The starting design is a nanobody (VHH) of 113 residues, and it has no well-defined predicted position on its target, the bacterial thiamine biosynthesis protein ThiS. Every structure and every change in binding described here comes from computation, not measurement.

Target: MDFRFSRPYKTQVISIRLNGEWQKISETTHLAQLISELRVDIQKVAVAKNLEVVLRSELGNTRMQDGDEIEIFHAVGGG

Starting design: EVQLVESGGGVVQPGGSLRLSCVASRISYRLLLMAWYRQTPGNQRDWLATINSDGRTKYADSVKGRFTVSRDNAKNTVYLQMNSLRPEDTALYYCRDAINGYWGQGTLVTVSS

Here is the predicted structure of the unmutated complex.
Amino acid sequence: MDFRFSRPYKTQVISIRLNGEWQKISETTHLAQLISELRVDIQKVAVAKNLEVVLRSELGNTRMQDGDEIEIFHAVGGG
Amino acid sequence: EVQLVESGGGVVQPGGSLRLSCVASRISYRLLLMAWYRQTPGNQRDWLATINSDGRTKYADSVKGRFTVSRDNAKNTVYLQMNSLRPEDTALYYCRDAINGYWGQGTLVTVSS
């Protein structure tokens, strides 16, 4: 019996530019997961996607698309 | 605490040019990701342009080709060069530190004959 109606698909790999360097990632990776894989303390950084800051509360719900530019800044807290 | 101070606004004729400046005070401060917005009465602030520390830029379609954002890191200053100004560019212009969420007080640009 064939159940592939649900999908012939696999998780797609996309290319993003992370701090100026192209990388391949799974299309299902959220920003919080990406930061975790880089072993960066999420509390010590700010993240921008396509030159727009992503709120820390939204990092776990923000996916990326092919061609996205991601920047991770060591933003000192404050303010 | 950082302070952002815009300047360079004024009255200019249609087709004219102005250059706005945004200076960050508190000398240890670094401009990592800076943006320009504008606001007309009764409306939300509209994003215009963003510049990162590497000098990469992004523009709203309404100003692309007419406005140029640039920076001088030695002076902790971001600029907005506005060319081919139109009456609809009349607004209060703000700079913003997009990383830390600070806003300047704004500088008024009036384009009228």
């Amino acid at each position: 019996m064939d159940f592939r109606f649900s999908r012939p698909y696999k998780t797609q790999v996309i290319s993003i530019r992370l701090n100026g360097e192209w990388q391949k990632i799974s299309e299902t990776t959220h920003l919080a997961q990406l930061i975790s894989e880089l072993r960066v303390d999420i509390q010590k950084v700010a993240v921008a996607k396509n030159l727009e800051v992503v709120l820390r509360s939204e990092l776990g719900n923000t996916r990326m698309q092919d061609g996205d530019e991601i920047e991770i800044f060591h933003a000192v807290g404050g303010g | 605490e950082v302070q952002l101070v815009e300047s360079g606004g004024g009255v200019v004729q249609p087709g004219g040019s102005l250059r706005l400046s945004c200076v960050a005070s508190r000398i240890s401060y670094r401009l990592l990701l800076m943006a320009w917005y504008r606001q007309t009465p009764g409306n939300q602030r509209d994003w215009l342009a963003t510049i990162n520390s590497d000098g990469r830029t992004k523009y709203a379609d309404s100003v692309k080709g007419r406005f140029t954002v640039s920076r001088d890191n030695a002076k902790n200053t971001v600029y907005l060069q506005m060319n081919s100004l139109r009456p609809e560019d009349t607004a209060l212009y703000y700079c913003r530190d997009a990383i830390n969420g600070y806003w300047g007080q704004g500088t008024l640009v009036t384009v009228s004959s």

Numbering runs sequentially along each chain, not by an antibody scheme. Residues belong to the binder unless marked as the target's. Each design is made from, and compared with, the best so far, called the parent.

## Design 1

Thr50→Lys and Ser53→Val alter CDR2, where neither residue has an identifiable partner. The design ranks lower. It still has no reliable pose, so contacts cannot say why.

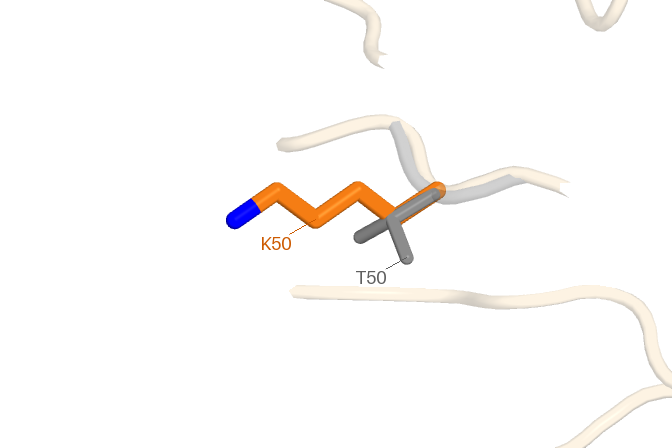
Thr50→Lys, old binder overlaid on the new pose, with the old side chain gray, the new one orange and target residues (none close enough here) blue. Dashes in these pictures mark polar contacts in a single prediction; the discussion ignores those that don't recur across predictions.

## Design 2

Ala98→Asn replaces a CDR3 residue with no assignable contacts. The substitution is predicted to strengthen binding, and this design becomes the parent. A definite pose emerges, with Asn98 grazing target Val53. So light a contact hardly explains the gain; the amide may instead influence the shape of the loop.

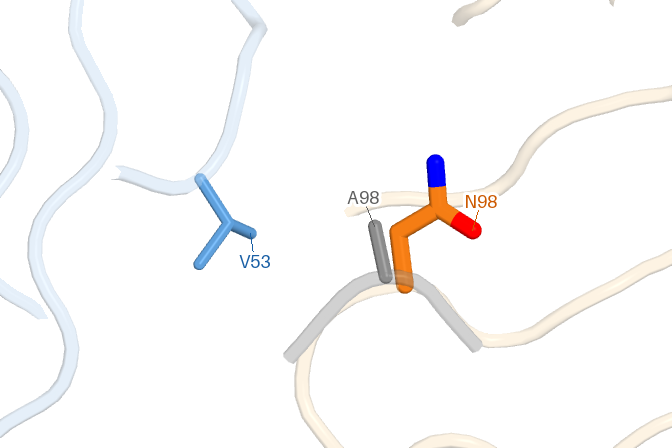
Ala98→Asn beside target Val53.

## Design 3

Leu33→Met, Thr50→Met and Thr57→Val all surround target Leu51, which Leu33 packs against and both threonines brush. This design ranks far lower and loses its defined pose. Flexible methionines may fit that leucine poorly, though no single substitution can be blamed.

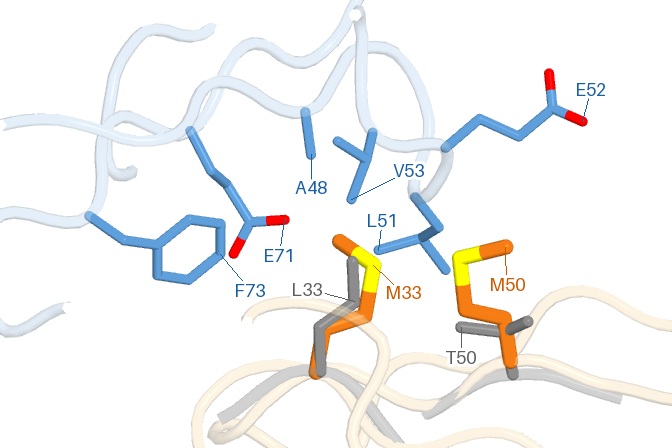
Leu33→Met and Thr50→Met overlaid on the parent's pose, near target Leu51, Glu71 and Phe73.

## Design 4

Tyr29→Asn changes a CDR1 residue with no lasting contact, while Ile99→Met changes one that rests on target Ala46 and Phe73. The pair is expected to reduce affinity sharply. No reliable pose remains to show which substitution is responsible.

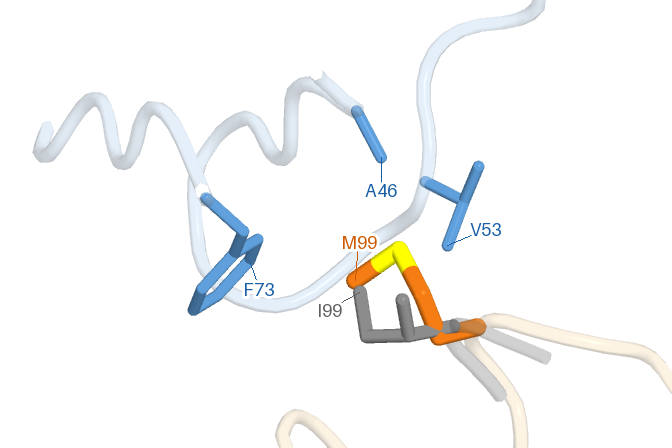
Ile99→Met with target Ala46, Val53 and Phe73.

## Design 5

Ile99→Met now comes alone, at the same contact with target Ala46 and Phe73. It is predicted to weaken binding greatly, and the pose becomes uncertain. In this parent, the stiffer, branched isoleucine may be needed to hold CDR3 against the hydrophobic patch.

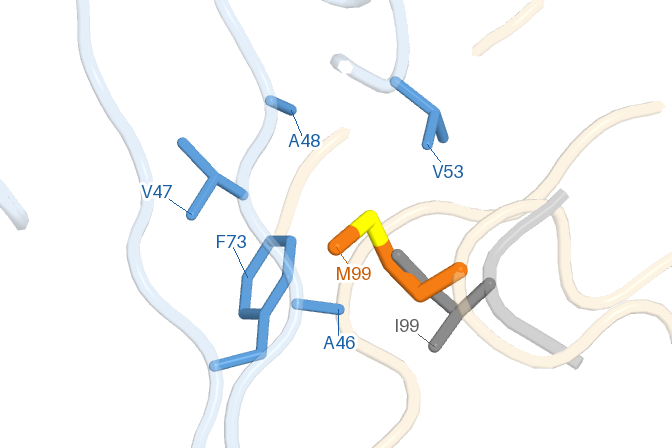
Ile99→Met among target Ala46, Val47, Ala48, Val53 and Phe73.

## Design 6

Asn52→Asp and Arg56→Lys come together. Asn52 lies against target Leu51 and Glu71, hydrogen-bonding to the latter; Arg56 forms a salt bridge with target Glu69 but also sits near target Arg17. The design ranks far lower, with no settled pose. Aspartate probably repels the glutamate that asparagine bonds to, and the shorter lysine may add to the loss.

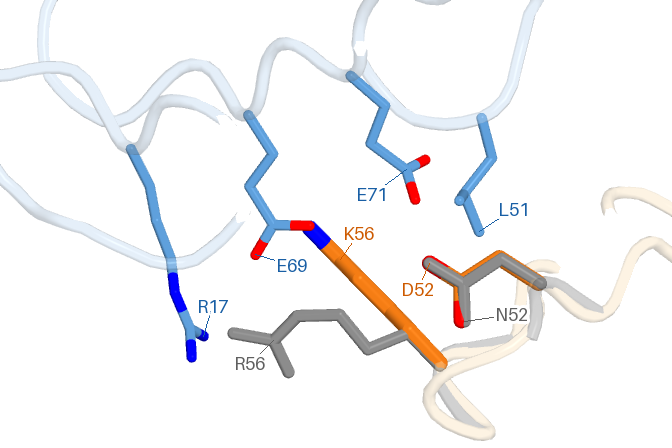
Arg56→Lys and Asn52→Asp overlaid on the parent's pose, with target Arg17, Leu51, Glu69 and Glu71.

## Design 7

The substitutions are Ser53→Val, Asp54→Gly and Asn100→Arg. Ser53 has no stable partner, Asp54 lies near the like-charged target Glu71, and Asn100 hydrogen-bonds to the backbone of target Gly77. Together they are expected to enhance affinity, and all three are carried forward.

Val53 lightly touches target Glu71 and Phe73, Gly54 makes no steady contact, and Arg100 grazes target Val76. Asn52 gains a hydrogen bond to target Glu69, while Lys58 lets go of target Asn50 and Leu51. Relief of charge repulsion is a plausible reason, but that substitution is not tested alone.

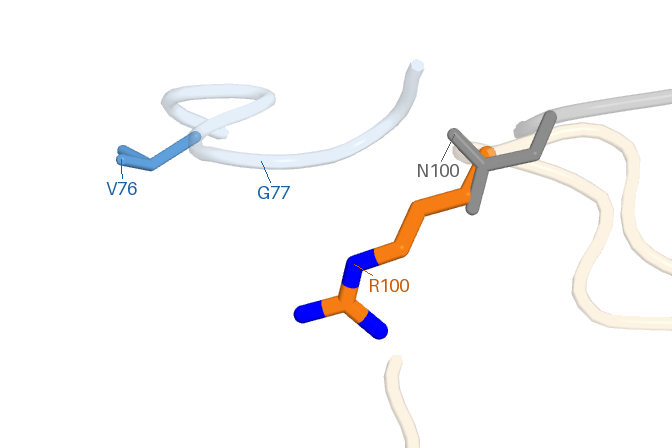
Asn100→Arg beside target Val76 and Gly77.

## Design 8

Arg56→Lys keeps the charge of a residue that packs against target Leu51 and pairs with target Glu69. Binding is predicted to weaken greatly, and the binder no longer settles in place. Positive charge alone seems insufficient: arginine's reach and its broad, hydrogen-bonding guanidinium group probably matter.

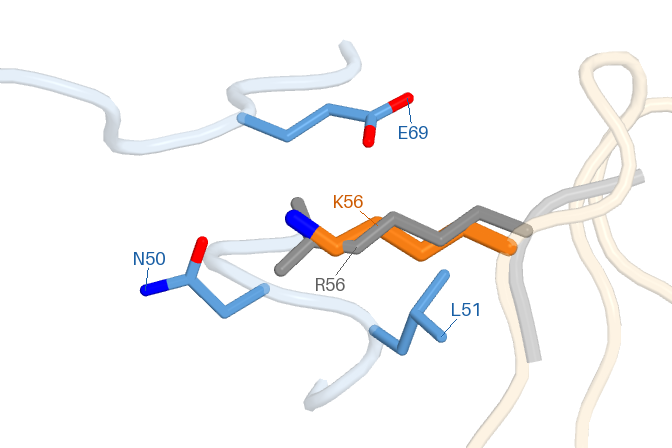
Arg56→Lys with target Asn50, Leu51 and Glu69.

## Design 9

Thr57→Ile puts a larger hydrophobic side chain where threonine just reaches target Leu51. The design ranks lower. Isoleucine makes the same marginal contact, so it apparently gives up a hydroxyl without gaining any packing.

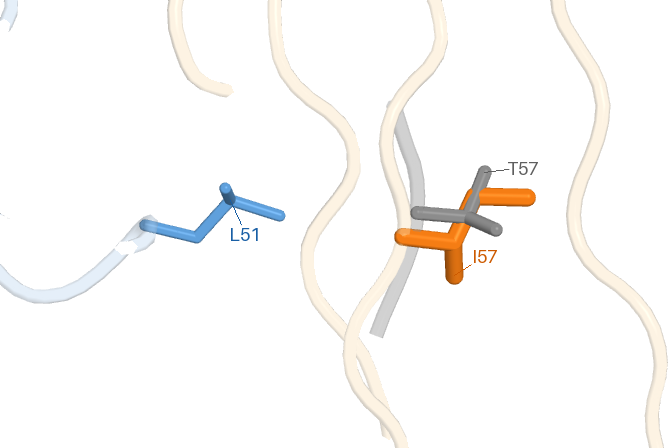
Thr57→Ile beside target Leu51.

## Design 10

Thr50→Ser trims a residue packed against target Leu51, and Arg100→Tyr replaces one that skims target Val76. The pair is expected to reduce affinity. Yet Ser50 keeps its contact, and Tyr100 packs against target Ala75 and Val76 and hydrogen-bonds to the backbone of target His74. These contacts do not explain the loss.

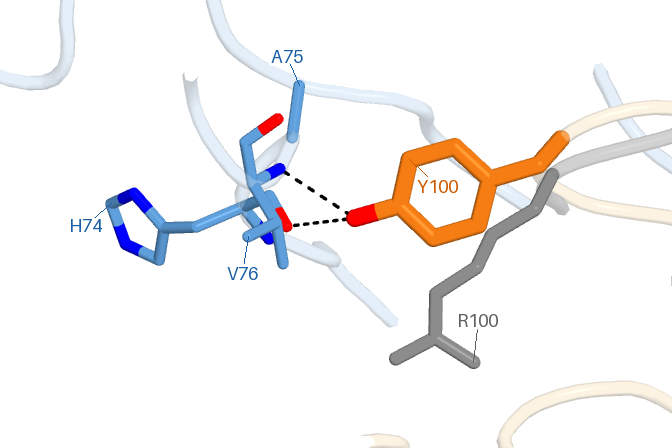
Arg100→Tyr with target His74, Ala75 and Val76.

## Design 11

Leu33→Phe and Thr57→Phe bring aromatic rings toward target Leu51, which Leu33 meets closely and Thr57 only faintly. The result ranks far lower and has no dependable pose. The rings may be too bulky for this arrangement.

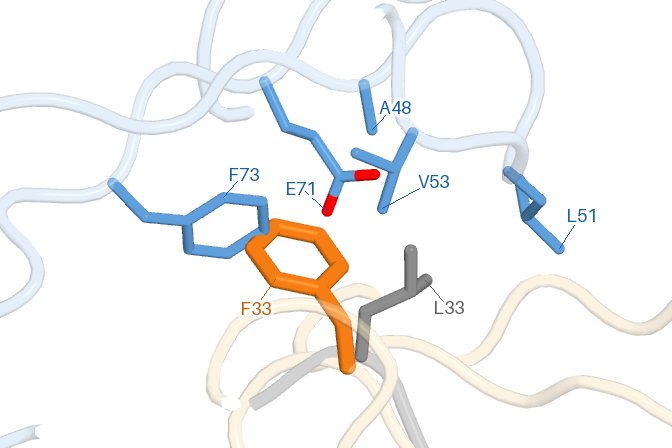
Leu33→Phe overlaid on the parent's pose, near target Leu51, Glu71 and Phe73.

## Design 12

Leu33→Ile and Thr57→Met change the same neighbours of target Leu51, and Asn98→Val changes the light contact with target Val53. The combination is predicted to weaken binding. Ile33 packs against target Glu71 and Phe73 instead, while Met57 and Val98 stay peripheral. Arg56 gains a hydrogen bond to target Asn50, and Lys58 meets target Leu51. Losing leucine-to-leucine packing may outweigh these gains, though the substitutions cannot be separated.

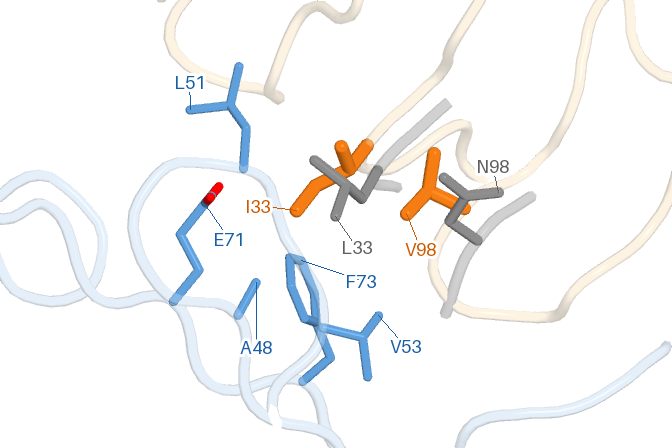
Leu33→Ile and Asn98→Val with target Ala48, Leu51, Val53, Glu71 and Phe73.

## Design 13

Tyr29→Asn and Ile99→Met are made in the current parent, where Tyr29 has no lasting contact and Ile99 rests on target Ala46 and Phe73. The design ranks far higher and becomes the parent.

The pose shifts. Asn29 packs against target Phe73 and hydrogen-bonds to the backbone of target His74, and Met99 spreads across target Ala46, Val47, Ala48, Glu71 and Phe73. Target Glu71 also gains packing from Leu32 and a hydrogen bond from the Leu33 backbone, while Val53 reaches target Asn19.

The same pair ranks far lower in design 4, so its effect depends on the substitutions from design 7. Perhaps these allow a pose in which flexible methionine can lie across the target's strands.

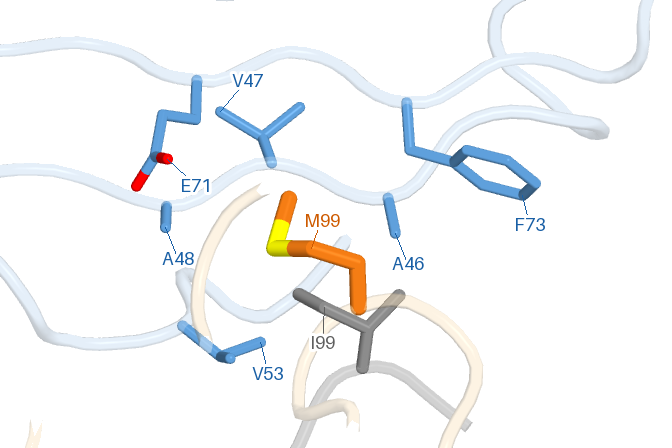
Ile99→Met among target Ala46, Val47, Ala48, Val53, Glu71 and Phe73.

## Design 14

Thr50→Lys replaces a small residue packed against target Leu51. It is expected to reduce affinity steeply, and no clear pose survives. A long, charged side chain probably fits badly against this hydrophobic spot.

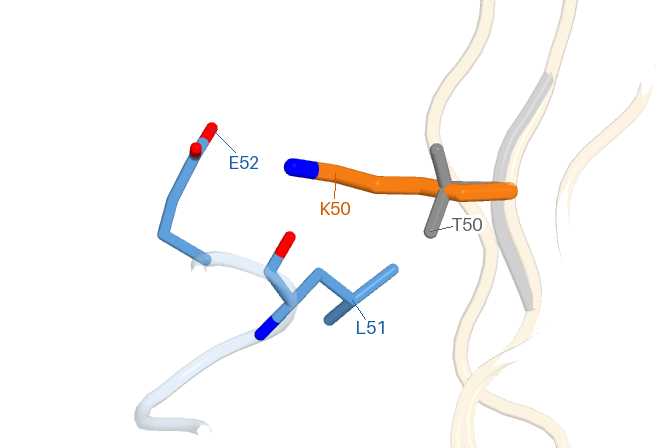
Thr50→Lys overlaid on the parent's pose, beside target Leu51 and Glu52.

## Design 15

Ser28→Leu enlarges a CDR1 residue that only brushes target Val76. The design ranks far lower. Leu28 finds no steady partner, and although Asn52 bonds to target Glu71, the contacts that Leu32, Leu33 and Val53 gain in design 13 disappear. A peripheral residue may thus affect how the whole loop sits.

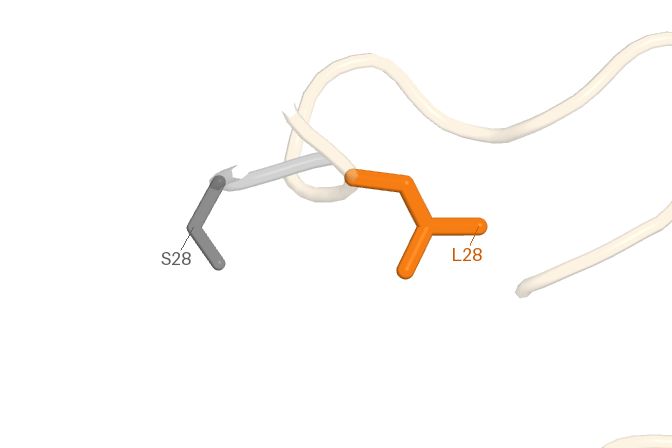
Ser28→Leu, old binder overlaid on the new pose, with no target residue close enough to draw.

## Design 16

Asn29→Ser shortens the residue touching target Phe73 and His74; Leu33→Phe enlarges the one touching target Leu51 and Glu71. Binding is predicted to weaken greatly. The pose shifts: Ser29 has no stable contact, and Phe33 covers target Leu51, Glu71 and Phe73. New polar contacts form, including a salt bridge from Arg30 to target Glu21, but Leu32 and Thr50 lose their packing. The ring may displace its neighbours, or serine may be too short to anchor CDR1.

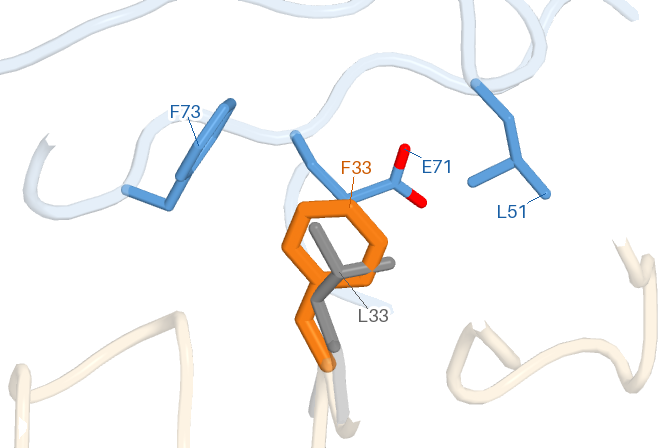
Leu33→Phe, old binder overlaid on the new pose, with target Leu51, Glu71 and Phe73.

## Design 17

Gly54→Asp and Asn98→Asp add negative charges where the parent lightly touches target Arg17 and Val53, respectively. This design ranks far lower, its placement uncertain. Asp54 may restore the repulsion with target Glu71, though Asp98 could also contribute.

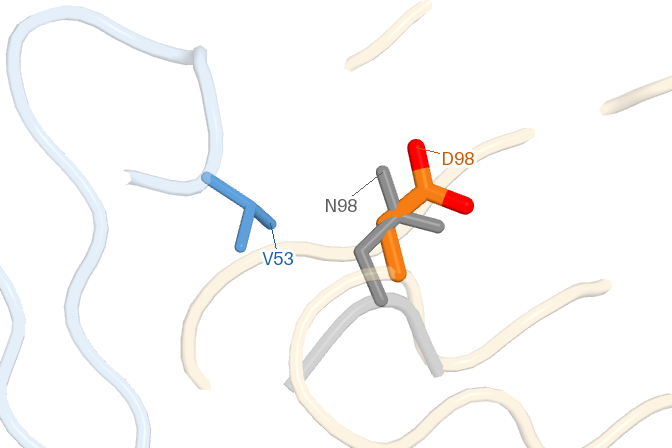
Asn98→Asp overlaid on the parent's pose, beside target Val53.

## Design 18

Gly54→Arg places a positive charge where glycine grazes target Arg17. The substitution is expected to reduce affinity greatly. Arg54 forms salt bridges with target Glu69 and Glu71 and packs against target Asn19 and Gly20, but lies near the like-charged target Arg17. Leu32 and Leu33 lose their hold on target Glu71, and Val53 leaves target Asn19. The salt bridges apparently cannot repay that disruption.

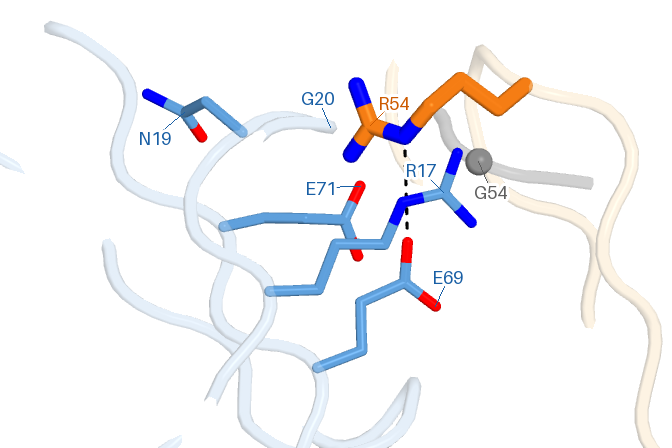
Gly54→Arg among target Arg17, Asn19, Gly20, Glu69 and Glu71.

## Design 19

Leu32→Val, Gly54→Thr and Arg56→Ile introduce β-branched side chains. Leu32 rests on target Glu71 and Phe73, Gly54 skims target Arg17, and Arg56 contacts target Asn50, Leu51 and Glu69. The design ranks far lower and lacks a reliable pose. Shorter reach at 32 and 56, or crowding at 54, could be responsible.

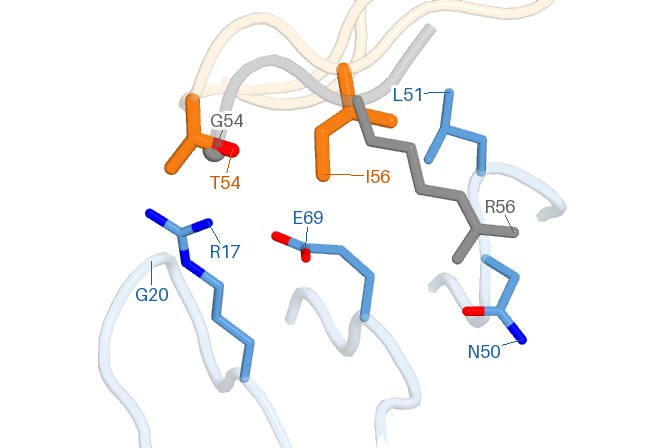
Arg56→Ile and Gly54→Thr with target Arg17, Gly20, Asn50, Leu51 and Glu69.

## The best design and what ThiS favors

Design 13 is the best overall, carrying Tyr29→Asn, Ser53→Val, Asp54→Gly, Ala98→Asn, Ile99→Met and Asn100→Arg. It ranks far higher than the start, and its interface is predicted with moderate confidence.

Final design: EVQLVESGGGVVQPGGSLRLSCVASRISNRLLLMAWYRQTPGNQRDWLATINVGGRTKYADSVKGRFTVSRDNAKNTVYLQMNSLRPEDTALYYCRDNMRGYWGQGTLVTVSS

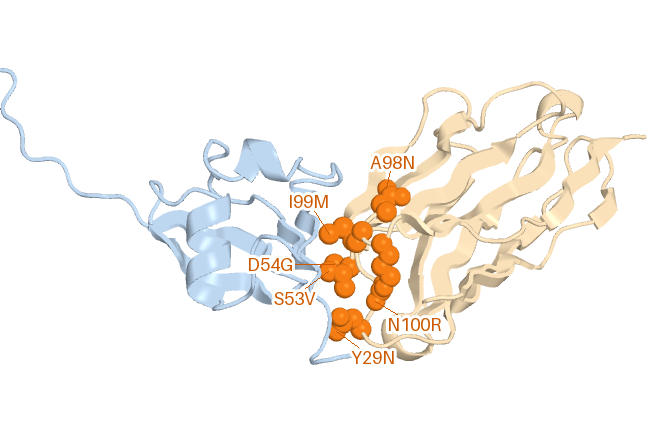
The final complex, target pale blue and binder pale orange, with side chains that differ from the start as orange spheres.

The predictions favor closely fitted hydrophobic packing. Met99 covers the strands around target Ala46 and Phe73, with Leu32 and Arg100 also meeting that phenylalanine. Leu33 and the small Thr50 hold target Leu51, and Val53 lies against target Asn19 and Glu71. Methionine at 99 is favored only alongside the other retained substitutions.

Around this core, they favor neutral hydrogen-bonding groups: Asn29 to the backbone of target His74, Asn52 to target Glu69, and the backbones of Leu33 and Val53 to target Glu71. The long Arg56 bonds to target Asn50, and Lys58 pairs with target Glu52. Ser28, Gly54 and Asn98 are preferred despite touching little.

The predictions argue against lysine at 50 or 56, leucine at 28, arginine at 54 and larger hydrophobic residues at 57. Less certainly, since they appear only in combinations, they also disfavor aromatic bulk at 33 and acidic residues near the target's glutamates.